# Substitutions in a nanobody against a DUF7455 domain-containing protein

The target, from a Micromonosporaceae DUF7455 domain-containing protein: MTTLLSPEIDTVGELTDRCDRCGAAAKLEVELASGGDLAFCGHHANRYDADIRRIGRKIRIEEGFGWAGK

The starting binder, a nanobody (VHH): EVQLVESGGGVVQPGGSLRLSCAASGFTISDYEMSWVRQAPGKGPEWVSSIFDYDGDTLYADSVKGRFTISRDNSKNTLYLQMNSLRPEDTALYYCARDTGDILSPGYDVSSQGTLVTVSS

Predicted structure:
Amino acid sequence: MTTLLSPEIDTVGELTDRCDRCGAAAKLEVELASGGDLAFCGHHANRYDADIRRIGRKIRIEEGFGWAGK
Amino acid sequence: EVQLVESGGGVVQPGGSLRLSCAASGFTISDYEMSWVRQAPGKGPEWVSSIFDYDGDTLYADSVKGRFTISRDNSKNTLYLQMNSLRPEDTALYYCARDTGDILSPGYDVSSQGTLVTVSS
């Protein structure tokens, strides 16, 4: 029995938000366990792949984006 | 002491070019994601371009793609922004900044004071 929580990862259609770090088109959105949301472009989503998995409760990935954290 | 000092701003006509420089001290710029940010009069900050610590790859805002080039010279510990084909909407205070590297604290932990770029005929 593990008590370790893992994020729910879903593939969705086109995301419309902008990356919170650079403003480029988002390819991934993460819903935090704390109740906030973050959005990342493809580069930042891969740059912070381990961190996103650690902090996210729910992760939505744009269809066609190959996220390194999956 | 960690510090970023920028230079190269000024007044140019539409279609002109400028190169901004940002000299870093107290840290090695290739160890961090570095960015150029601009703030037009009466507006909030707008990200312009970044160069990544990991692979040196670059990203640009759609509004500047094909016109601006970010680069760095690691031997001089200096970040550059080459701005070509300038337009009046590029008028802003430009500053360079170091990304925090902390996913929960998006933003910059070191930034320069900024240099004004005015594009006007």

The site on the target combined loop residues (R18, D20 through A25, and C41), strand residues (L32, L38 and F40) and helical residues (H43, H44, R47, Y48, D51, I52 and I55). Numbering runs sequentially along each chain and follows no antibody scheme.

All structures and binding effects described here were inferred by computation, and none was measured. Each round applied its substitutions to the best design so far, called the reference, and was judged against it. The first reference was the starting nanobody, which could not be placed on the target with confidence.

1. The takeaway for P106→I was that predicted binding held about steady. Isoleucine lifted proline's backbone constraint in the binder's third variable loop (CDR3), but neither version had a reliable placement, so there were no contacts to compare. The substitution was dropped.

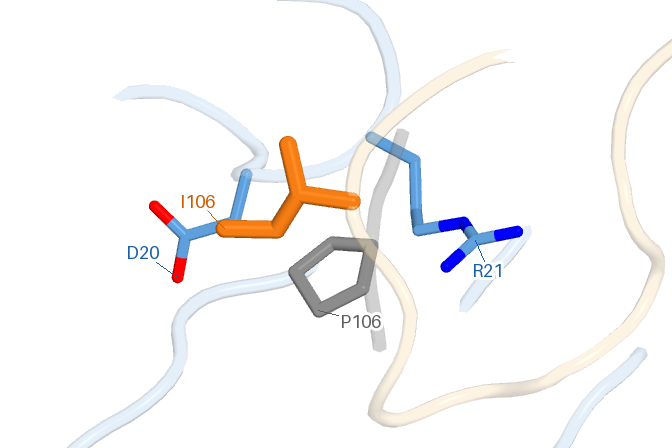
P106→I is shown with target D20 and R21, with the old side chain in gray, the new one in orange and target residues in blue. Dashes in these pictures mark polar contacts in a single prediction; the text counts only contacts that most of the models share.

2. Carrying D55→S, the modelled complex appeared about as stable as the reference. Serine removed a negative charge from the binder's second variable loop (CDR2), and the binding geometry was as uncertain afterwards as before. The binder kept D55.

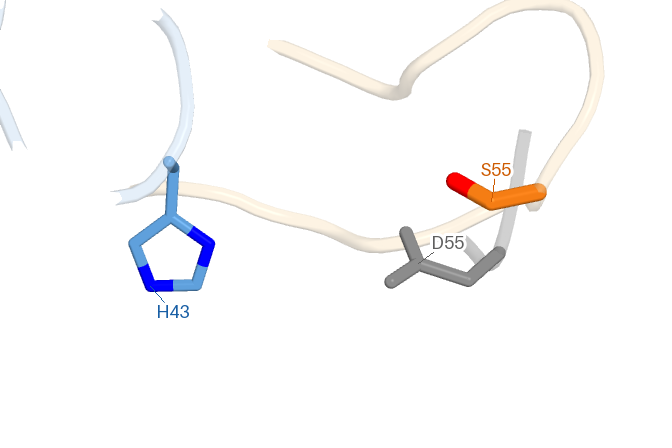
D55→S is shown with target H43.

3. After F52→I and T100→S, the predicted interface was plausibly as stable as before. The binder gave up an aromatic ring in CDR2 and a methyl group in CDR3, and still did not settle on the target. Neither substitution was kept.

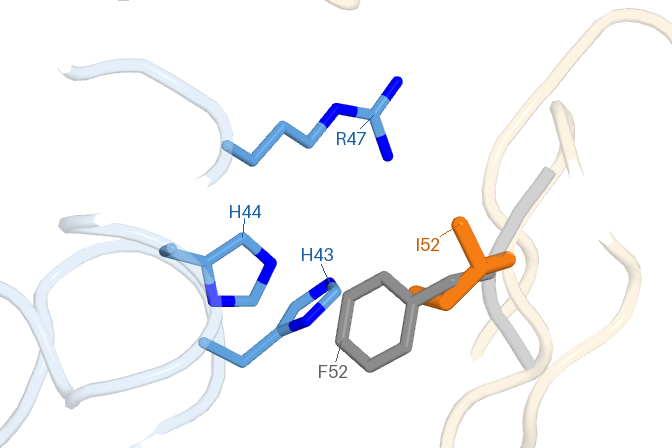
F52→I is shown with target H43, H44 and R47.

4. Together, S30→R and Y108→E were predicted to make the nanobody bind far better. A defined complex emerged, in which binder E108 lay against target D20 and R21, with a hydrogen bond between its backbone and that of D20 and a salt bridge to R21. Binder R30 made no consistent contact. Pairing a carboxylate with arginine, which tyrosine could not do, was a plausible explanation, although this round did not separate the two substitutions. Both entered the new reference.

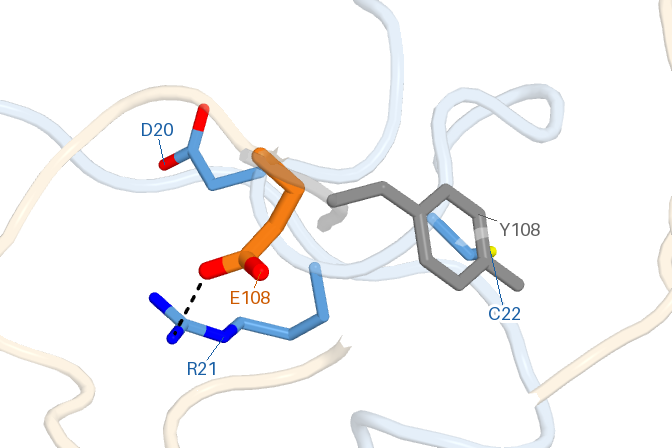
Y108→E is shown in superimposed binders with target D20, R21 and C22.

5. When E108→Q was introduced, the computed verdict for binding was a large impairment. The glutamate had engaged target D20 and R21, whereas the glutamine variant could not be placed reliably. Glutamine has nearly the same shape and the same backbone but no charge, which suggested that the salt bridge mattered. The binder kept E108.

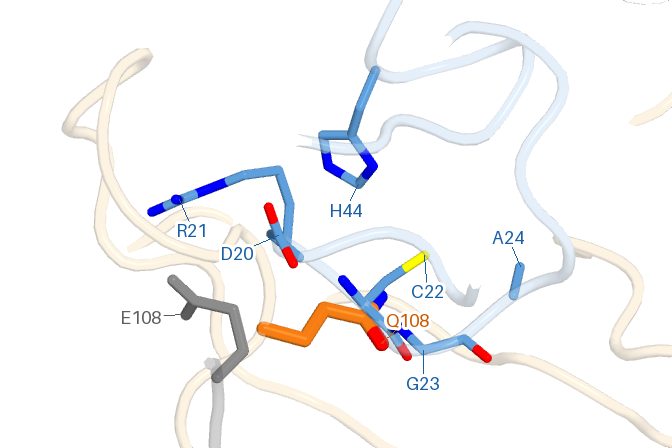
E108→Q is shown in superimposed binders with target D20 through A24 and H44.

6. For T100→S with E108→F, the upshot was that predicted binding deteriorated sharply. Binder T100 had only grazed target R21, while E108 had paired with its charge, and the variant had no dependable binding geometry. The loss of the carboxylate fitted round 5, though a cost from the serine could not be excluded. Both were discarded.

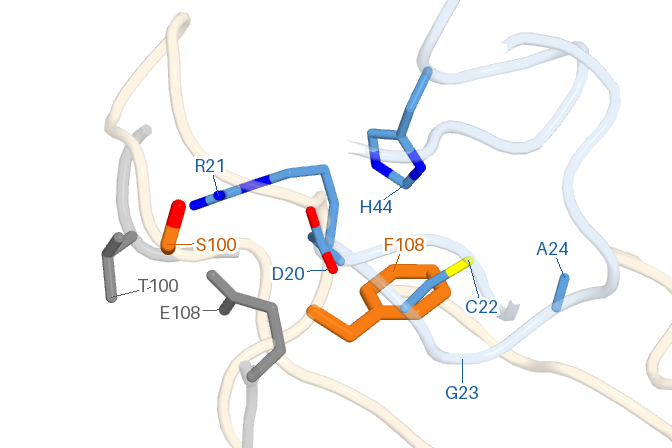
E108→F and T100→S are shown in superimposed binders with target D20 through A24 and H44.

7. With E33→N, the modelled complex appeared far less stable than the reference. Binder E33 had hydrogen-bonded to target H43 and H44 and formed a salt bridge with R47. With asparagine, the binder no longer had a clear position. The shorter, neutral side chain probably could not serve these three helical residues at once, so E33 stayed.

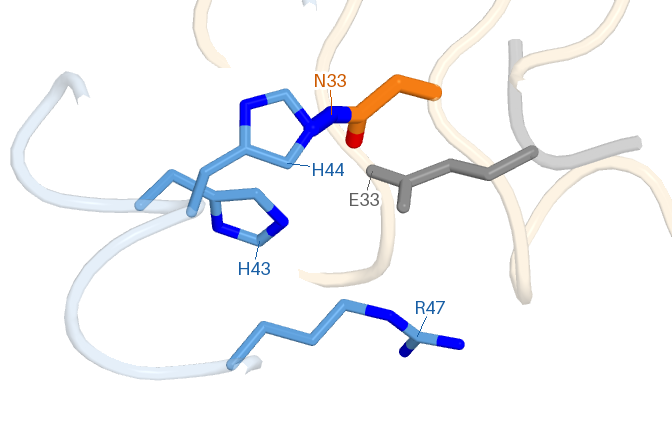
E33→N is shown with target H43, H44 and R47.

8. The interface after S105→G and E108→Y was predicted to be far less stable. Binder S105 had made a backbone hydrogen bond to target R21, the salt-bridge partner of E108, and the variant lacked a trustworthy placement. Restoring tyrosine again removed the charge at 108, while glycine may also have loosened the loop. Neither was carried forward.

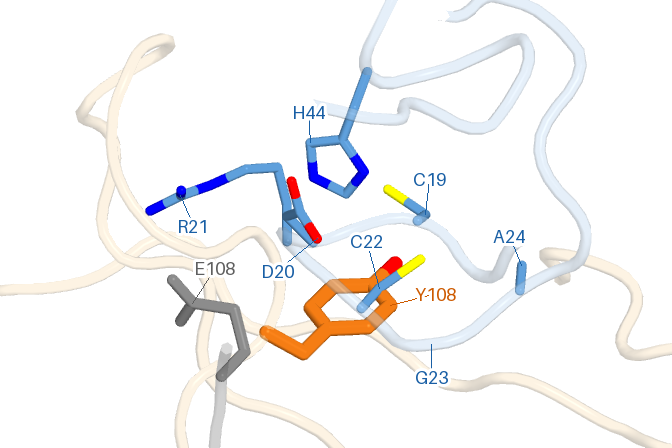
E108→Y is shown in superimposed binders with target C19 through A24 and H44.

9. F52→Y was predicted to make the nanobody bind much as before. Binder F52 had rested against target H43, and tyrosine reached both H43 and R47. Elsewhere, binder D99 gained a salt bridge with target R47, and binder I103 and P106 met target R21 and L38, respectively, while binder S105 lost its backbone hydrogen bond to R21. The added contacts brought no clear predicted benefit, and F52 remained.

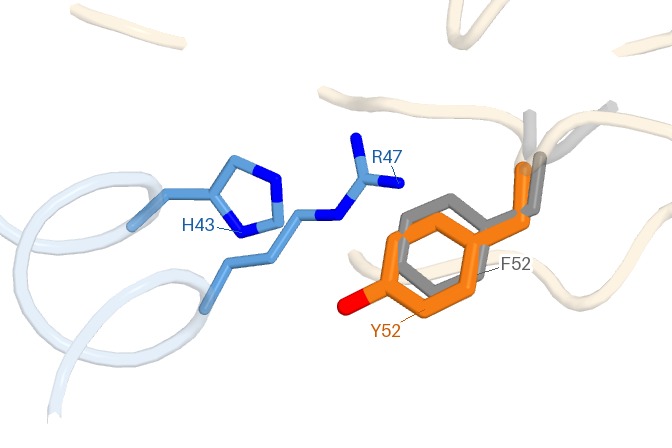
F52→Y is shown with target H43 and R47.

10. When F52→Y came with D99→A, the predicted verdict was impaired binding. Binder D99 had formed a salt bridge with target R21 and a hydrogen bond to Y48, whereas alanine kept only the packing against R21. Binder Y52 now hydrogen-bonded to target H43 and leaned on R47. Binder E33 exchanged its bonds to target H43 and R47 for bonds to R21 and Y48, as though filling in for the aspartate. Binder S50 also lost its hydrogen bond to target H43, and binder W47 met target C22. Since tyrosine alone had been neutral, D99→A was the likelier cause. The pair was dropped.

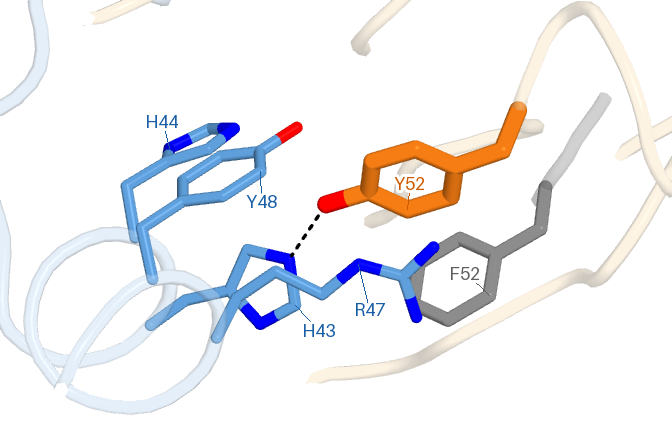
F52→Y is shown with target H43, H44, R47 and Y48.

11. The takeaway for D53→E was that predicted binding improved. Binder D53 had made no lasting contact, but glutamate formed a salt bridge with target R47. The charge was unchanged, so the reach of one extra methylene probably made the difference. Binder D99 also gained a salt bridge with R47, and binder E33 and P106 gained packing against target H44 and D20, respectively. This design became the reference.

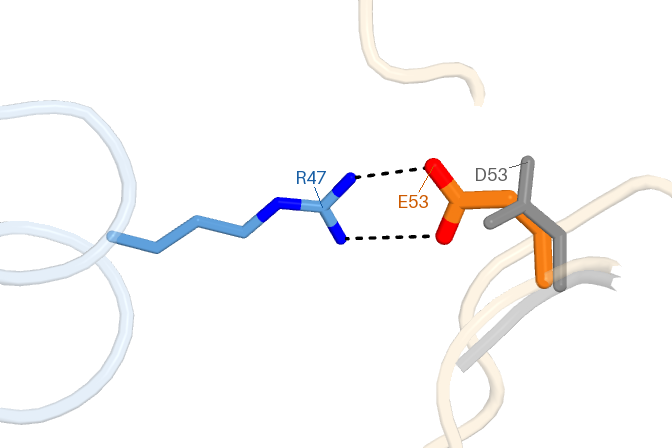
D53→E is shown with target R47.

12. Carrying S35→R, the modelled complex appeared much less stable than the reference. Binder S35 had only brushed target C22 and H44. Arginine pressed against target R21 and hydrogen-bonded to its backbone, bringing two positive charges together. The binder shifted, and although its W47 and F52 gained contacts with target C22 and H44, its E33 lost hold of target H43 and R47. Crowding and repulsion probably outweighed the gains, and S35 was kept.

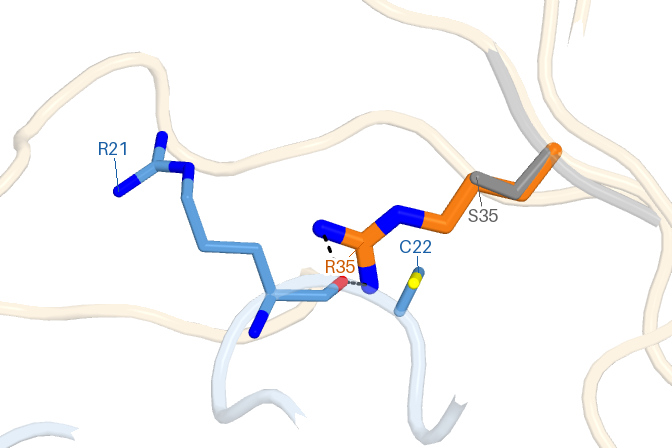
S35→R is shown in superimposed binders with target R21 and C22.

13. After G101→Y and D109→E, the computed interface looked far less stable. Binder G101 had lightly touched target R21 and Y48, and tyrosine made similarly faint contact with R47 and Y48. Binder position 109 had no steady partner with either acid. These contacts did not explain so large a loss, and both substitutions were discarded.

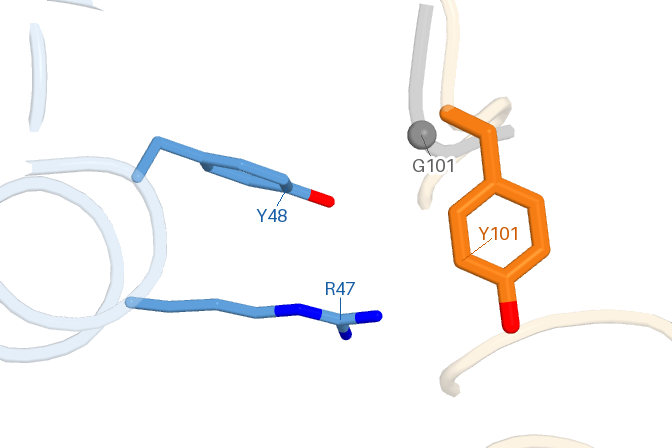
G101→Y is shown with target R47 and Y48.

14. G101→A alone was predicted to make the nanobody bind far worse. Glycine's faint contacts with target R21 and Y48 disappeared, and binder P106 lost its packing against target D20. Glycine permits backbone angles and tight spaces that other residues tolerate poorly, so an effect on the shape of CDR3 could account for both this result and the previous one. The binder kept G101.

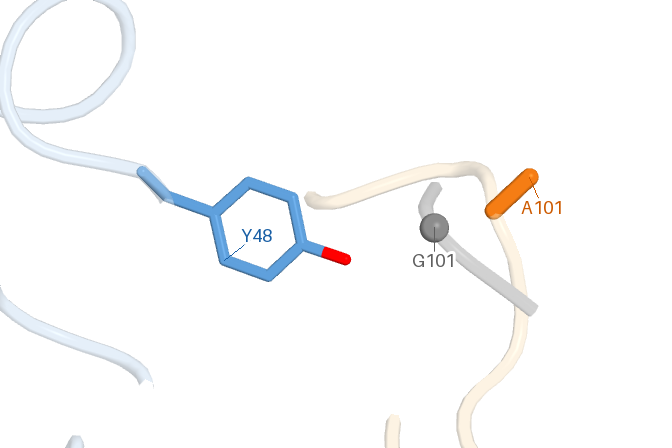
G101→A is shown with target Y48.

15. With F52→W and R98→F introduced, the verdict for predicted binding was essentially no change. Tryptophan kept the contact that binder F52 had made with target R47 but left H43, which binder L59 picked up. Binder position 98 only skimmed target R21 in either form. The salt bridge from binder D99 to target R47 was lost, as was the packing of binder P106 against target D20, suggesting that neither was indispensable. The reference stood.

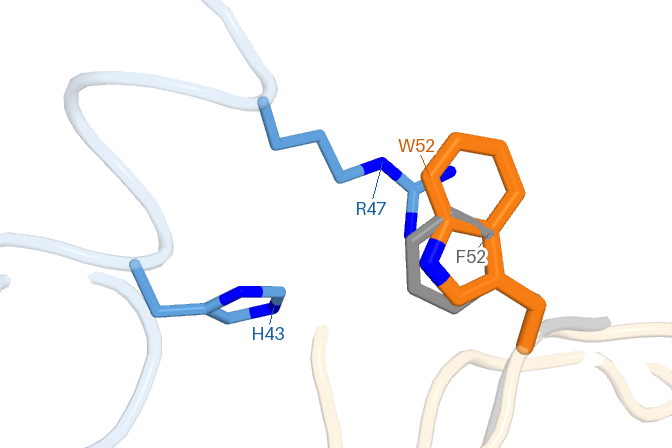
F52→W is shown with target H43 and R47.

16. For E53→S with D99→Y, the upshot was a steep deterioration in predicted binding. Binder E53 had paired with target R47, while D99 had bridged target R21 and R47 and hydrogen-bonded to Y48. Without the two carboxylates, no convincing placement remained. Lost charge was a likely cause, perhaps compounded by tyrosine's bulk, but the two substitutions could not be weighed separately. Neither was kept.

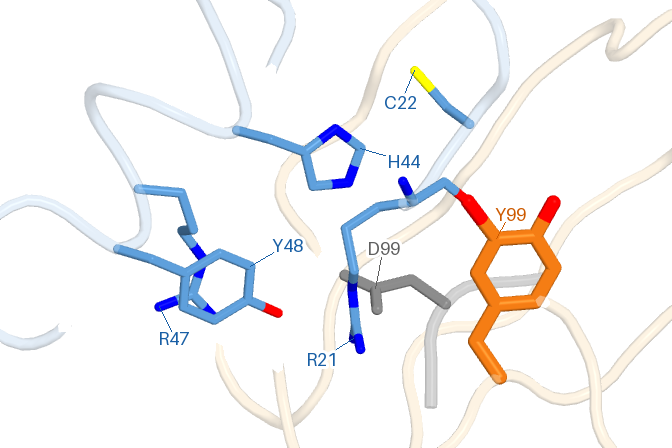
D99→Y is shown with target R21, C22, H44, R47 and Y48.

The best design overall came from round 11 and carried S30→R, D53→E and Y108→E. It had a confidently modelled interface and was predicted to bind far better than the start.

Its sequence: EVQLVESGGGVVQPGGSLRLSCAASGFTIRDYEMSWVRQAPGKGPEWVSSIFEYDGDTLYADSVKGRFTISRDNSKNTLYLQMNSLRPEDTALYYCARDTGDILSPGEDVSSQGTLVTVSS

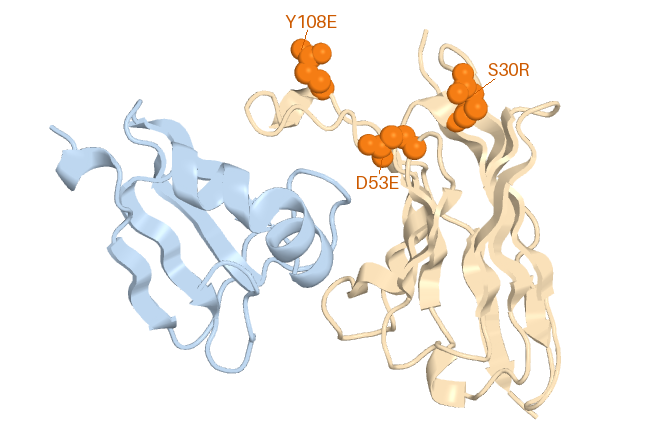
The whole final complex is shown with the target in pale blue, the binder in pale orange and the side chains that differ from the start as orange spheres.

Above all, the predictions favored acidic binder side chains around target R21 and R47. Glutamate at binder position 33 engaged target H43, H44 and R47, glutamate at 53 reached R47 where aspartate had not, and aspartate at 99 linked both arginines and Y48. Glutamate was also favored at 108, since every variant that replaced it fared far worse. Its salt bridge to target R21 appeared in the round 4 design but was not among the final model's contacts, so its exact role was less certain.

Packing and hydrogen bonds surrounded these charges, although most of the positions involved were never varied. Binder V37 and A97 met target C22, and binder P45 lay against target R18 and A24 while bonding to A25 backbone to backbone. Binder W47, S50 and F52 gathered around target H43, and binder T100 and the backbone of D102 hydrogen-bonded to target R21. The hydrophobic binder I103 nestled among target F40, Y48, D51 and I55, and binder P106 rested on target D20 and L38.

The predictions tolerated each aromatic side chain tried at binder position 52, and favored keeping glycine at 101 and a small serine at 35. They disfavored enlarging that glycine, putting a bulky positive charge beside target R21, and exchanging the binder's interface carboxylates for neutral side chains, even ones of similar shape.